# Mutating an antibody against a helix-turn-helix protein

We start with an antibody Fv sitting along a helical face of its target, a sigma factor-like helix-turn-helix DNA-binding protein from Bacillota. Nothing here is measured: every structure and every effect is a computed prediction.

Here is the starting design: VH: QITLKESGPTLVKPTQTLTLTCTVSGFFLEQFAMHWIRQPPGKALEWLGVIDINGDKYYNAAFMSRLTITKDNSKNQVVLTMNNMDPVDTATYYCARSRNTRYYFKYWGQGTLVTVSS VL: DIQMTQSPSSLSASVGDRVTITCKASQDIYDRLAWYQQKPGKAPKLLIYDADFRYTGVPDRFSGSGYGTDFTFTISSLQPEDIATYFCQQYDSNRLTFGQGTKLEIK

And here is the target: MDIIKSYKDLCKEIKIWKLRVETYEAEIRAIKKLAKLYGPGDVKGIDYTKPRVQESNQIGFEEALFRLHQLEEHISMHQSTIDEMEELKKEMEERIERLDGLDKKVVYMREIEGKPLREIADELGYSEIYIKKISARNPKEYT

Predicted complex (target, then binder):
């Protein structure tokens, strides 16, 4: 896991971790569909006219159940990290919402919009030095 | 589901070394800071130390000379070792999980009472 | 180390009362303070973090306030299930400290 250095990095990490969960969920659905077709003792769905290695029906069913357990455990562990990152994201947003005046504008543009301080200074009509002072008195609070 | 569970001896003689293991499940141990905190009967909680996501360790100065915290991410275990136990060290010992930067505790183990007596 | 002085040490109140507990830090800890509820034989439960943020699932009657060195924890209308010991904790440094606790009883 990478060290999170900004609000934008946190949002990217949340998306990546959620995508991993979606991938695991898709694999679970595929395994469950296959296991439903070939459950213990059911062989009627097998096409005997095609050559294949038939090593999976007996051992493969138990292996499928084991794999489902592994995937559900992986999802649970990933969800724990996602939940913590979502909570951190909410805290950053709430801290910004509590700020007033120029401090709020500068911090919002810095964290949420991801703008460099020079651009913030230009847009707000202040010197870059002054915007740097405001940014420094509102340090980033993340992992 | 997130769980933390402390295990180890419940009775230790004075001068002996205490070793407690915190076994975790439901999260990647390498992504959180892990702490040991104790509570003598009827007294305030005392923070003992932390091992962070980088494996860096910080200890309470009062216990630093006799305290070691280690972890094994592959075993989902965090281990507390405390040398030269004394009857005043009788307490309930907790492991707890926090973020790596802000050390407040949403998840605690159930705690294990360690009695130090002859 | 940062000392946390919690007061009162014990408190008796009636159901429906407003209860206030204070915590003073020996130095500026900004908003880096948490409040916990602990019932006998149980691990602490987090109620408030960052001075005034209510943790998920914590009833609205629990609130915190303060910044710097002086912090207040409030139960707006005491309920019978709120009998417990309450602790503050600072995390401004990696060397955490807890208040001595306030034992809350119903009259």
């Amino acid at each position: 896991m990478d060290i999170i250095k900004s609000y934008k990095d946190l949002c990217k990490e949340i998306k990546i971790w959620k995508l991993r969960v979606e991938t695991y969920e898709a694999e679970i659905r595929a395994i469950k569909k296959l296991a439903k077709l070939y459950g213990p003792g059911d062989v009627k769905g097998i096409d005997y006219t095609k050559p294949r290695v038939q090593e999976s029906n007996q051992i493969g069913f138990e292996e499928a159940l084991f794999r489902l357990h592994q995937l559900e455990e992986h999802i649970s562990m990933h969800q724990s990290t996602i939940d913590e990152m979502e909570e951190l994201k909410k805290e950053m947003e709430e801290r910004i919402e509590r700020l007033d005046g120029l401090d709020k504008k500068v911090v919002y543009m810095r964290e949420i919009e991801g703008k460099p301080l020079r651009e913030i200074a230009d847009e707000l009509g202040y010197s870059e030095i002054y915007i740097k002072k405001i940014s420094a008195r509102n340090p980033k609070e993340y992992t | 589901q997130i769980t933390l569970k402390e295990s180890g001896p419940t009775l230790v003689k004075p001068t002996q070394t205490l070793t407690l293991t915190c076994t975790v499940s439901g999260f990647f141990l390498e992504q959180f800071a892990m702490h040991w905190i104790r509570q003598p009967p009827g007294k305030a909680l005392e923070w003992l130390g932390v091992i962070d996501i980088n494996g860096d360790k910080y200890y309470n100065a009062a216990f630093m000379s006799r305290l070691t915290i280690t972890k094994d991410n592959s075993k989902n275990q965090v281990v507390l070792t405390m040398n030269n136990m004394d009857p005043v060290d009788t307490a309930t010992y907790y492991c707890a999980r926090s973020r790596n930067t802000r050390y407040y505790f949403k998840y605690w183990g159930q705690g294990t009472l360690v009695t130090v007596s002859s | 180390d940062i000392q946390m002085t919690q007061s009162p040490s014990s408190l008796s109140a009636s159901v429906g009362d407003r209860v206030t507990i204070t915590c003073k830090a020996s130095q500026d800890i900004y908003d880096r303070l948490a409040w916990y509820q602990q019932k006998p034989g149980k691990a602490p439960k987090l109620l408030i973090y960052d001075a005034d943020f209510r943790y998920t699932g914590v009833p609205d009657r629990f609130s915190g306030s303060g910044y710097g060195t002086d912090f207040t924890f409030t139960i707006s209308s005491l309920q019978p299930e709120d009998i417990a010991t309450y602790f503050c904790q600072q995390y401004d440094s990696n060397r955490l400290t807890f208040g001595q606790g306030t034992k809350l009883e119903i009259k």

Numbering is sequential along each chain. I call antibody residues heavy or light, and their contact partners belong to the target.

At one end of the site, heavy F28 in CDR-H1 rests against target W17, M77 and H78. In the middle, CDR-H3 offers heavy R97, R99 and K106 to an acidic stripe, target E84, E87 and E91. Further along, the charges reverse: light D31, D50 and D52 meet target R95 and R98, with light F53 lying alongside. We compare each variant with the running best, beginning with this design.

## Heavy R99Y/K106A

Incorporating heavy R99Y/K106A is predicted to reduce affinity sharply. Both original side chains form salt bridges with the acidic stripe, and without them the antibody cannot be placed reliably. The lost positive charge is the likely cause, though we cannot divide the blame.

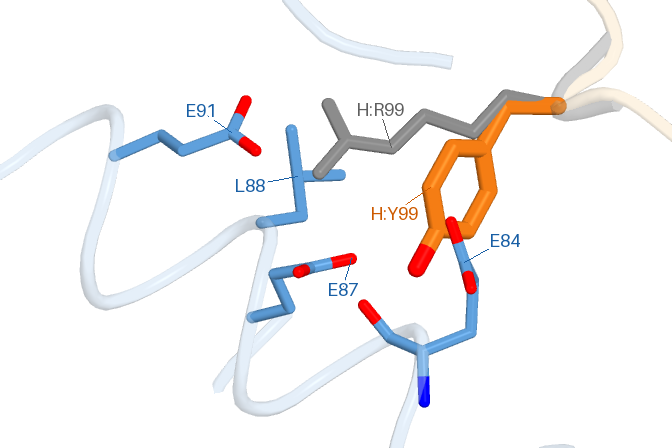
Heavy R99Y is laid onto the earlier pose, with the old side chain gray, the new one orange, and target E84, E87, L88 and E91 blue. Only one of the repeated predictions is pictured each time, with dashes for its possible hydrogen bonds; the text follows the consensus of the predictions, so the two can differ.

## Heavy R102S, light D92Y

Heavy R102S and light D92Y modify the binder, and its predicted affinity rises. Heavy R102 pairs with E141 but also sits near the positive target R95; serine gives up both. Light position 92 has no lasting contact before or after. Relief of repulsion may help, although light R32 now approaches target R95, so the explanation is incomplete. We carry both mutations forward.

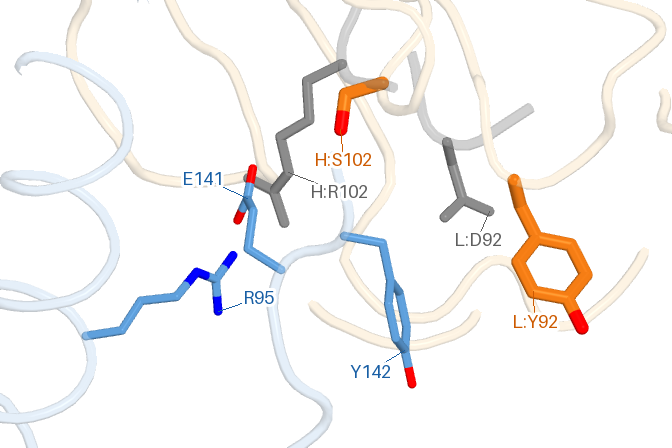
Heavy R102S and light D92Y appear with target R95, E141 and Y142.

## Heavy F28R/F32Y

The heavy F28R/F32Y variant's computed affinity sinks far below the running best. The original rings touch W17, M77 and H78 from heavy position 28, and E84 from heavy position 32. The variant has no dependable binding arrangement. Arginine plausibly suits that largely nonpolar patch poorly, but the tyrosine's hydroxyl could contribute too.

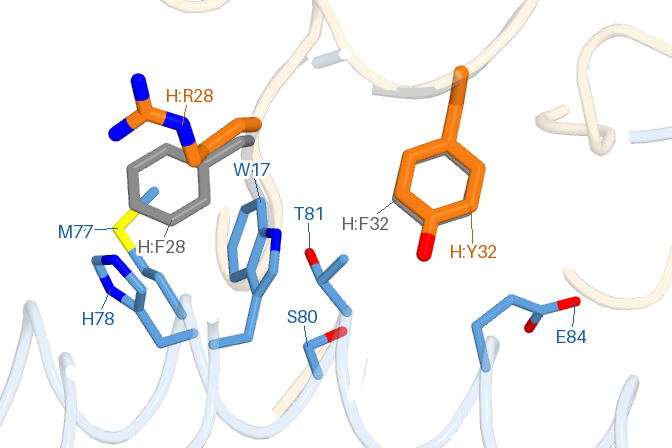
Heavy F28R/F32Y is overlaid on the earlier pose beside target W17, M77, H78 and E84.

## Light D50Q/D52E

According to the prediction, light D50Q/D52E makes the binder much worse at holding the target. Light E52 keeps the salt bridge to R98, but light Q50 only grazes target R95, where aspartate forms an ion pair. The antibody shifts, and light Y49 loses its hydrogen bond to E91. That ion pair may be worth more than escaping repulsion from E91 and E141.

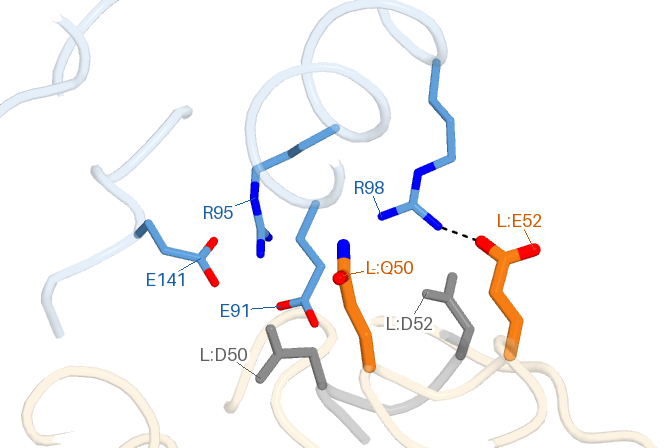
Light D50Q/D52E is shown with target E91, R95, R98 and E141.

## Heavy F28W, light R32W

Incorporating heavy F28W and light R32W is expected to cut affinity severely. Beforehand, heavy F28 fits against the W17 patch and light R32 lies near the like charge of target R95; afterward, the complex is uncertain. Tryptophan may be too bulky at either position.

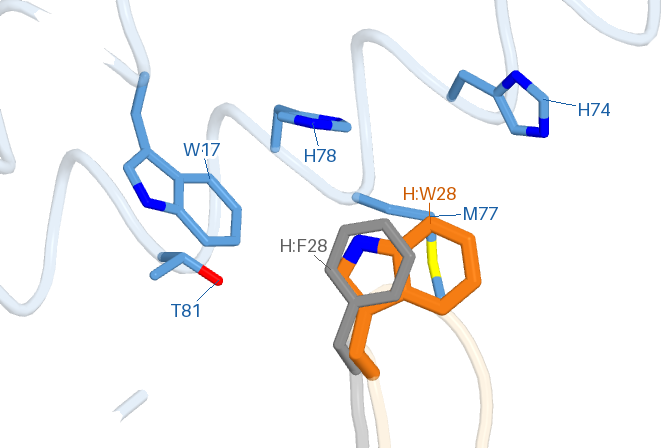
Heavy F28W appears among target W17, H74, M77, H78 and T81.

## Light F53N/Y55F

With light F53N/Y55F, modelled affinity falls. Light F53 lies across target E94, R95 and R98, whereas asparagine offers only a hydrogen bond to R98. Light position 55 brushes E87 with either ring, and light Y30 gains contact with P139. My reading is that a small polar group cannot replace a ring covering those long side chains.

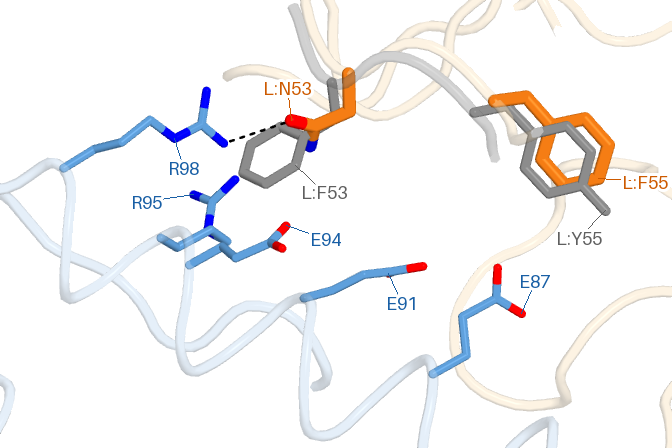
Light F53N/Y55F is drawn with target E87, E91, E94, R95 and R98.

## Heavy Q31L/Y58D

The heavy Q31L/Y58D variant's predicted affinity stays about level with the running best. Leucine rests against M1 and W17 just as glutamine does, and heavy position 58 has no regular partner either way. Light F53 loses its contact with target R95. We keep neither mutation from this variant.

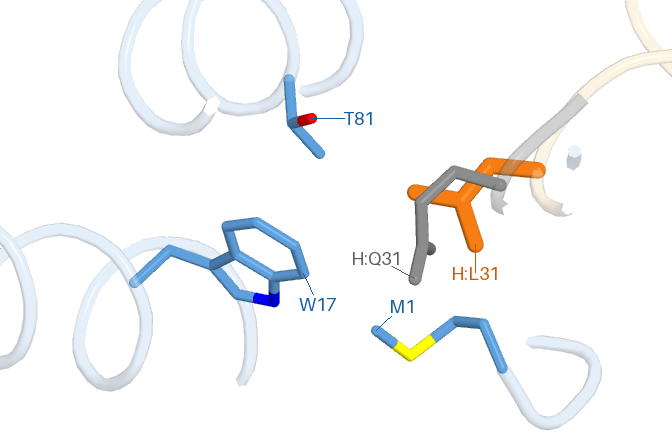
Heavy Q31L is shown beside target M1, W17 and T81.

## Heavy Q31A, light R95T

According to the prediction, heavy Q31A with light R95T greatly weakens the binder's hold. No trustworthy pose emerges. Alanine may be too short to cover M1 and W17 as glutamine does. Light R95 has no sustained contact with the target, but it could support the antibody's own loops, so either mutation may be responsible.

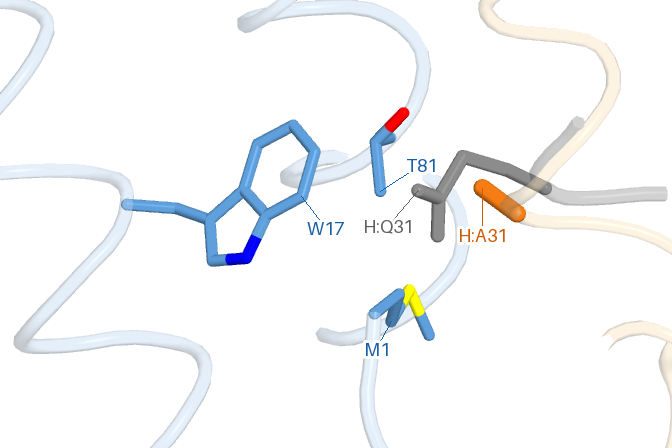
Heavy Q31A is shown beside target M1, W17 and T81.

## Heavy R97H, light F53H

Incorporating heavy R97H and light F53H is predicted to reduce affinity. Heavy H97 loses the salt bridge to E84, and light H53 trades broad packing for a hydrogen bond to E94. Light Y49 also lets go of E91. Histidine, mostly neutral yet polar, seems to supply neither arginine's charge nor phenylalanine's greasy face.

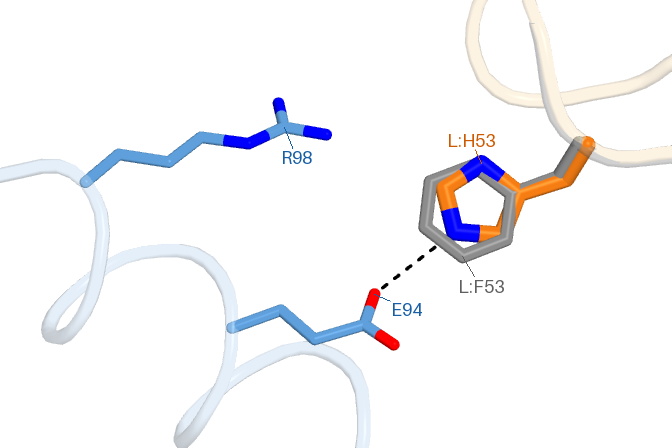
Light F53H appears with target E94 and R98, the old binder laid onto the new pose.

## Heavy R99K, light T56V

Heavy R99K and light T56V modify the binder, and its computed affinity falls steeply. Heavy R99 lies against E84 and L88 and bridges E84 and E91, while light T56 only skims E87. The variant finds no convincing placement. Lysine keeps the charge, so I suspect that arginine's reach and flat, hydrogen-bonding tip matter, although the valine is not ruled out.

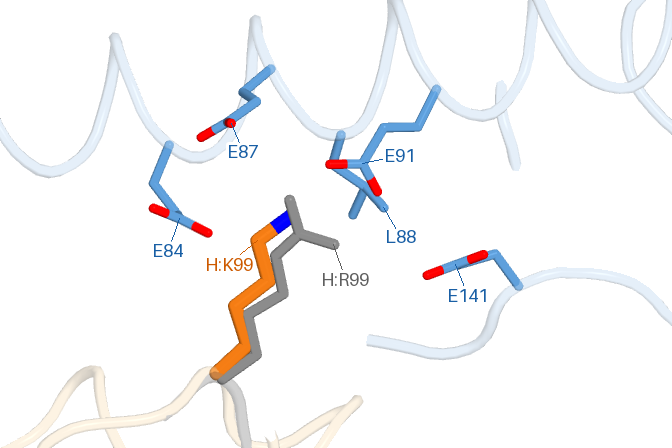
Heavy R99K is superimposed on the earlier pose with target E84, E87, L88, E91 and E141.

## Heavy N54K/Y104R

The heavy N54K/Y104R variant's predicted affinity rises above the running best. Heavy Y104 hardly reaches E91, but arginine forms a salt bridge there. Heavy K54 makes a glancing new contact with I3. Around them, heavy Q31 gains a hydrogen bond to T81 and light Y55 one to E87, while the links from heavy K106 to E84 and from light Y49's hydroxyl to E91 drop out. Extra positive charge at the acidic stripe is the likeliest explanation, though it is not tested alone. Both mutations carry forward.

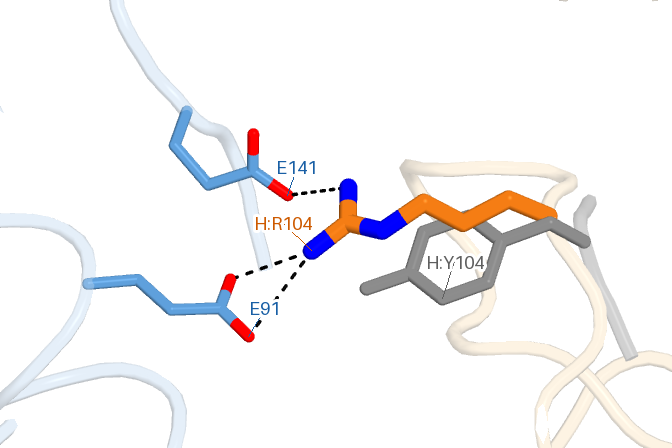
Heavy Y104R is drawn with target E91 and E141.

## Heavy S102H, light R32T

According to the prediction, heavy S102H with light R32T makes the binder worse at holding the target. Histidine settles against Y142, where serine merely brushes E141. But light R32, which in the running best pairs with E141 despite nearby target R95, becomes a threonine with no regular partner. Heavy Q31 also loses its hydrogen bond to T81. The new packing apparently fails to repay these losses.

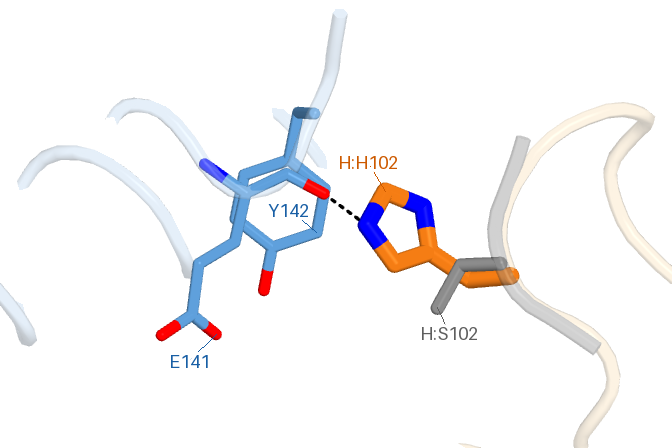
Heavy S102H appears beside target E141 and Y142.

## Heavy Q31L, light D52S

Incorporating heavy Q31L and light D52S is predicted to boost affinity. Leucine gives up the hydrogen bond to T81 but stays against M1 and W17, natural partners for a nonpolar side chain. Serine replaces the salt bridge to R98 with a hydrogen bond and preserves the backbone one. Recall that heavy Q31L/Y58D changes little; this hints at the serine, but the background differs, so credit stays shared. We keep both.

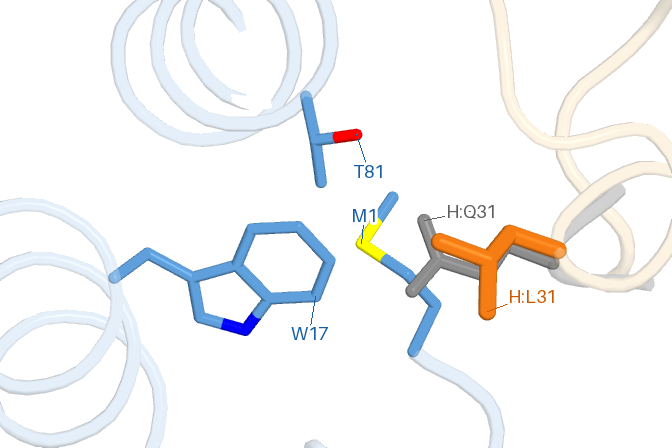
Heavy Q31L is drawn with target M1, W17 and T81.

## Heavy R99F, light D50Q

With heavy R99F and light D50Q, modelled affinity falls a long way. Phenylalanine touches M1, E84 and M85 but cannot form arginine's salt bridges to E84 and E91. Light Q50 leans on E91 instead of pairing with target R95, and backbone hydrogen bonds to S80 and R98 disappear. Packing seems a poor substitute for matched charges here.

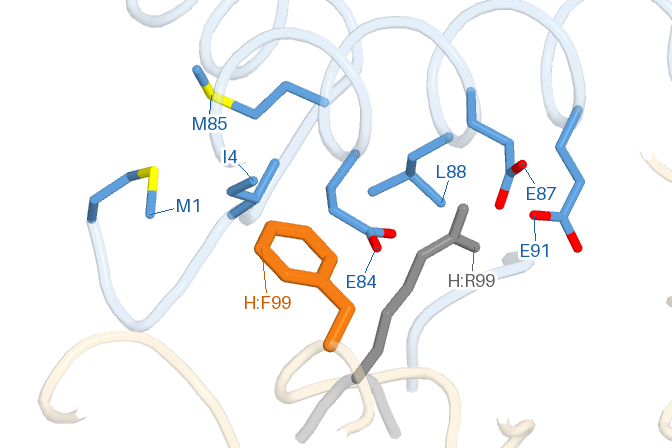
Heavy R99F appears among target residues including M1, E84, M85, L88 and E91.

## Heavy F27H, light F53W

The variant with heavy F27H and light F53W sinks far below the running best in predicted affinity. Heavy position 27 stays at the fringe of M77, and tryptophan covers the same target residues as light F53, so these contacts alone explain little. Elsewhere, light S52 loses its hydrogen bonds to R98 and heavy R99 stops packing against E84. Perhaps the larger ring nudges the interface out of register.

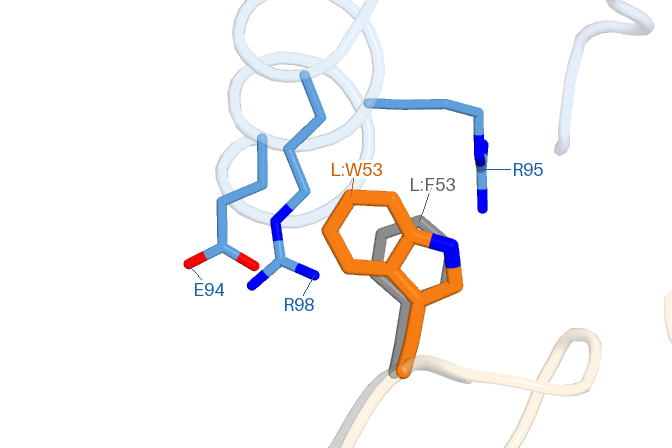
Light F53W is shown with target E94, R95 and R98.

## Heavy R99L, light D50N

According to the prediction, heavy R99L with light D50N leaves the binder far less able to hold the target. Neutral side chains replace the charged partners of target E84, E91 and R95, and the pose becomes unreliable. Asparagine nearly preserves aspartate's shape and leucine could suit L88, but neither can form a salt bridge, which probably matters more.

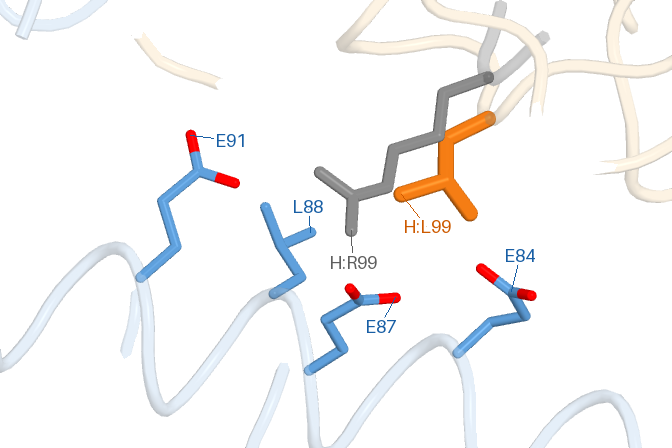
Heavy R99L is laid onto the earlier pose near target E84, E87, L88 and E91.

## Heavy R99K, light F53D

Incorporating heavy R99K and light F53D is expected to reduce affinity greatly. The running best has arginine spanning E84 and E91 and a ring over target E94, R95 and R98; the variant has no well-defined pose. Lysine may fail to span those glutamates, while aspartate removes the ring and could repel E94.

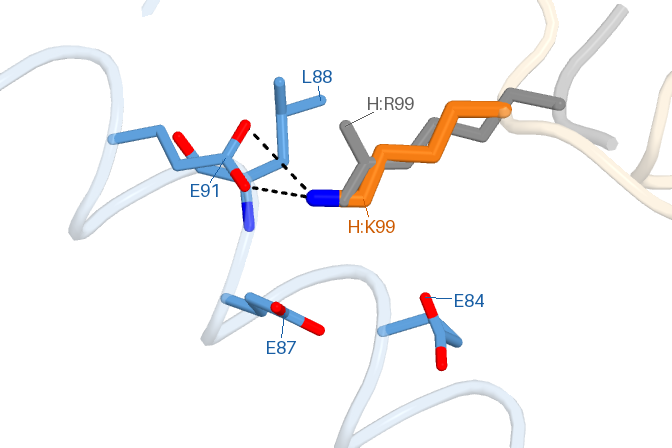
Heavy R99K is overlaid on the earlier pose near target E84, E87, L88 and E91.

## Heavy Q31L/N54K/R102S/Y104R, light D52S/D92Y

These retained mutations make up the overall best design, which has a confidently modelled interface and is predicted to bind far better than the start.

Here is its sequence: VH: QITLKESGPTLVKPTQTLTLTCTVSGFFLELFAMHWIRQPPGKALEWLGVIDIKGDKYYNAAFMSRLTITKDNSKNQVVLTMNNMDPVDTATYYCARSRNTSYRFKYWGQGTLVTVSS VL: DIQMTQSPSSLSASVGDRVTITCKASQDIYDRLAWYQQKPGKAPKLLIYDASFRYTGVPDRFSGSGYGTDFTFTISSLQPEDIATYFCQQYYSNRLTFGQGTKLEIK

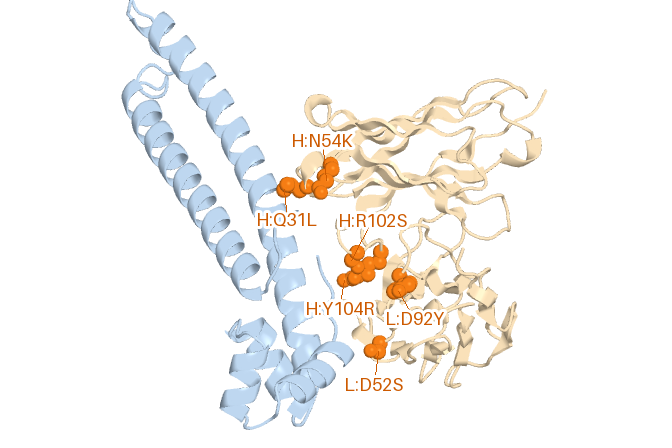
The whole final complex shows the target in pale blue and the binder in pale orange, with side chains that differ from the start as orange spheres.

So what does this target want? The predictions favor positive charge along target E84, E87 and E91, supplied by heavy R97, R99, R104 and K106. Heavy position 99 appears to need arginine specifically: every variant replacing it fares far worse, even with lysine, though each carries another mutation too.

On either side, they favor nonpolar side chains of moderate size: heavy F28 and L31 around target W17, and light F53 across target E94, R95 and R98. Light D31 and D50 give target R95 its acidic partners, while a small hydrogen-bonding serine suffices at light position 52.

As for what to avoid, the paired mutations suggest caution about neutralizing heavy R97, heavy R99 or light D50, crowding target R95 with positive charge, and exchanging heavy F28 or light F53 for something polar, charged or as large as tryptophan.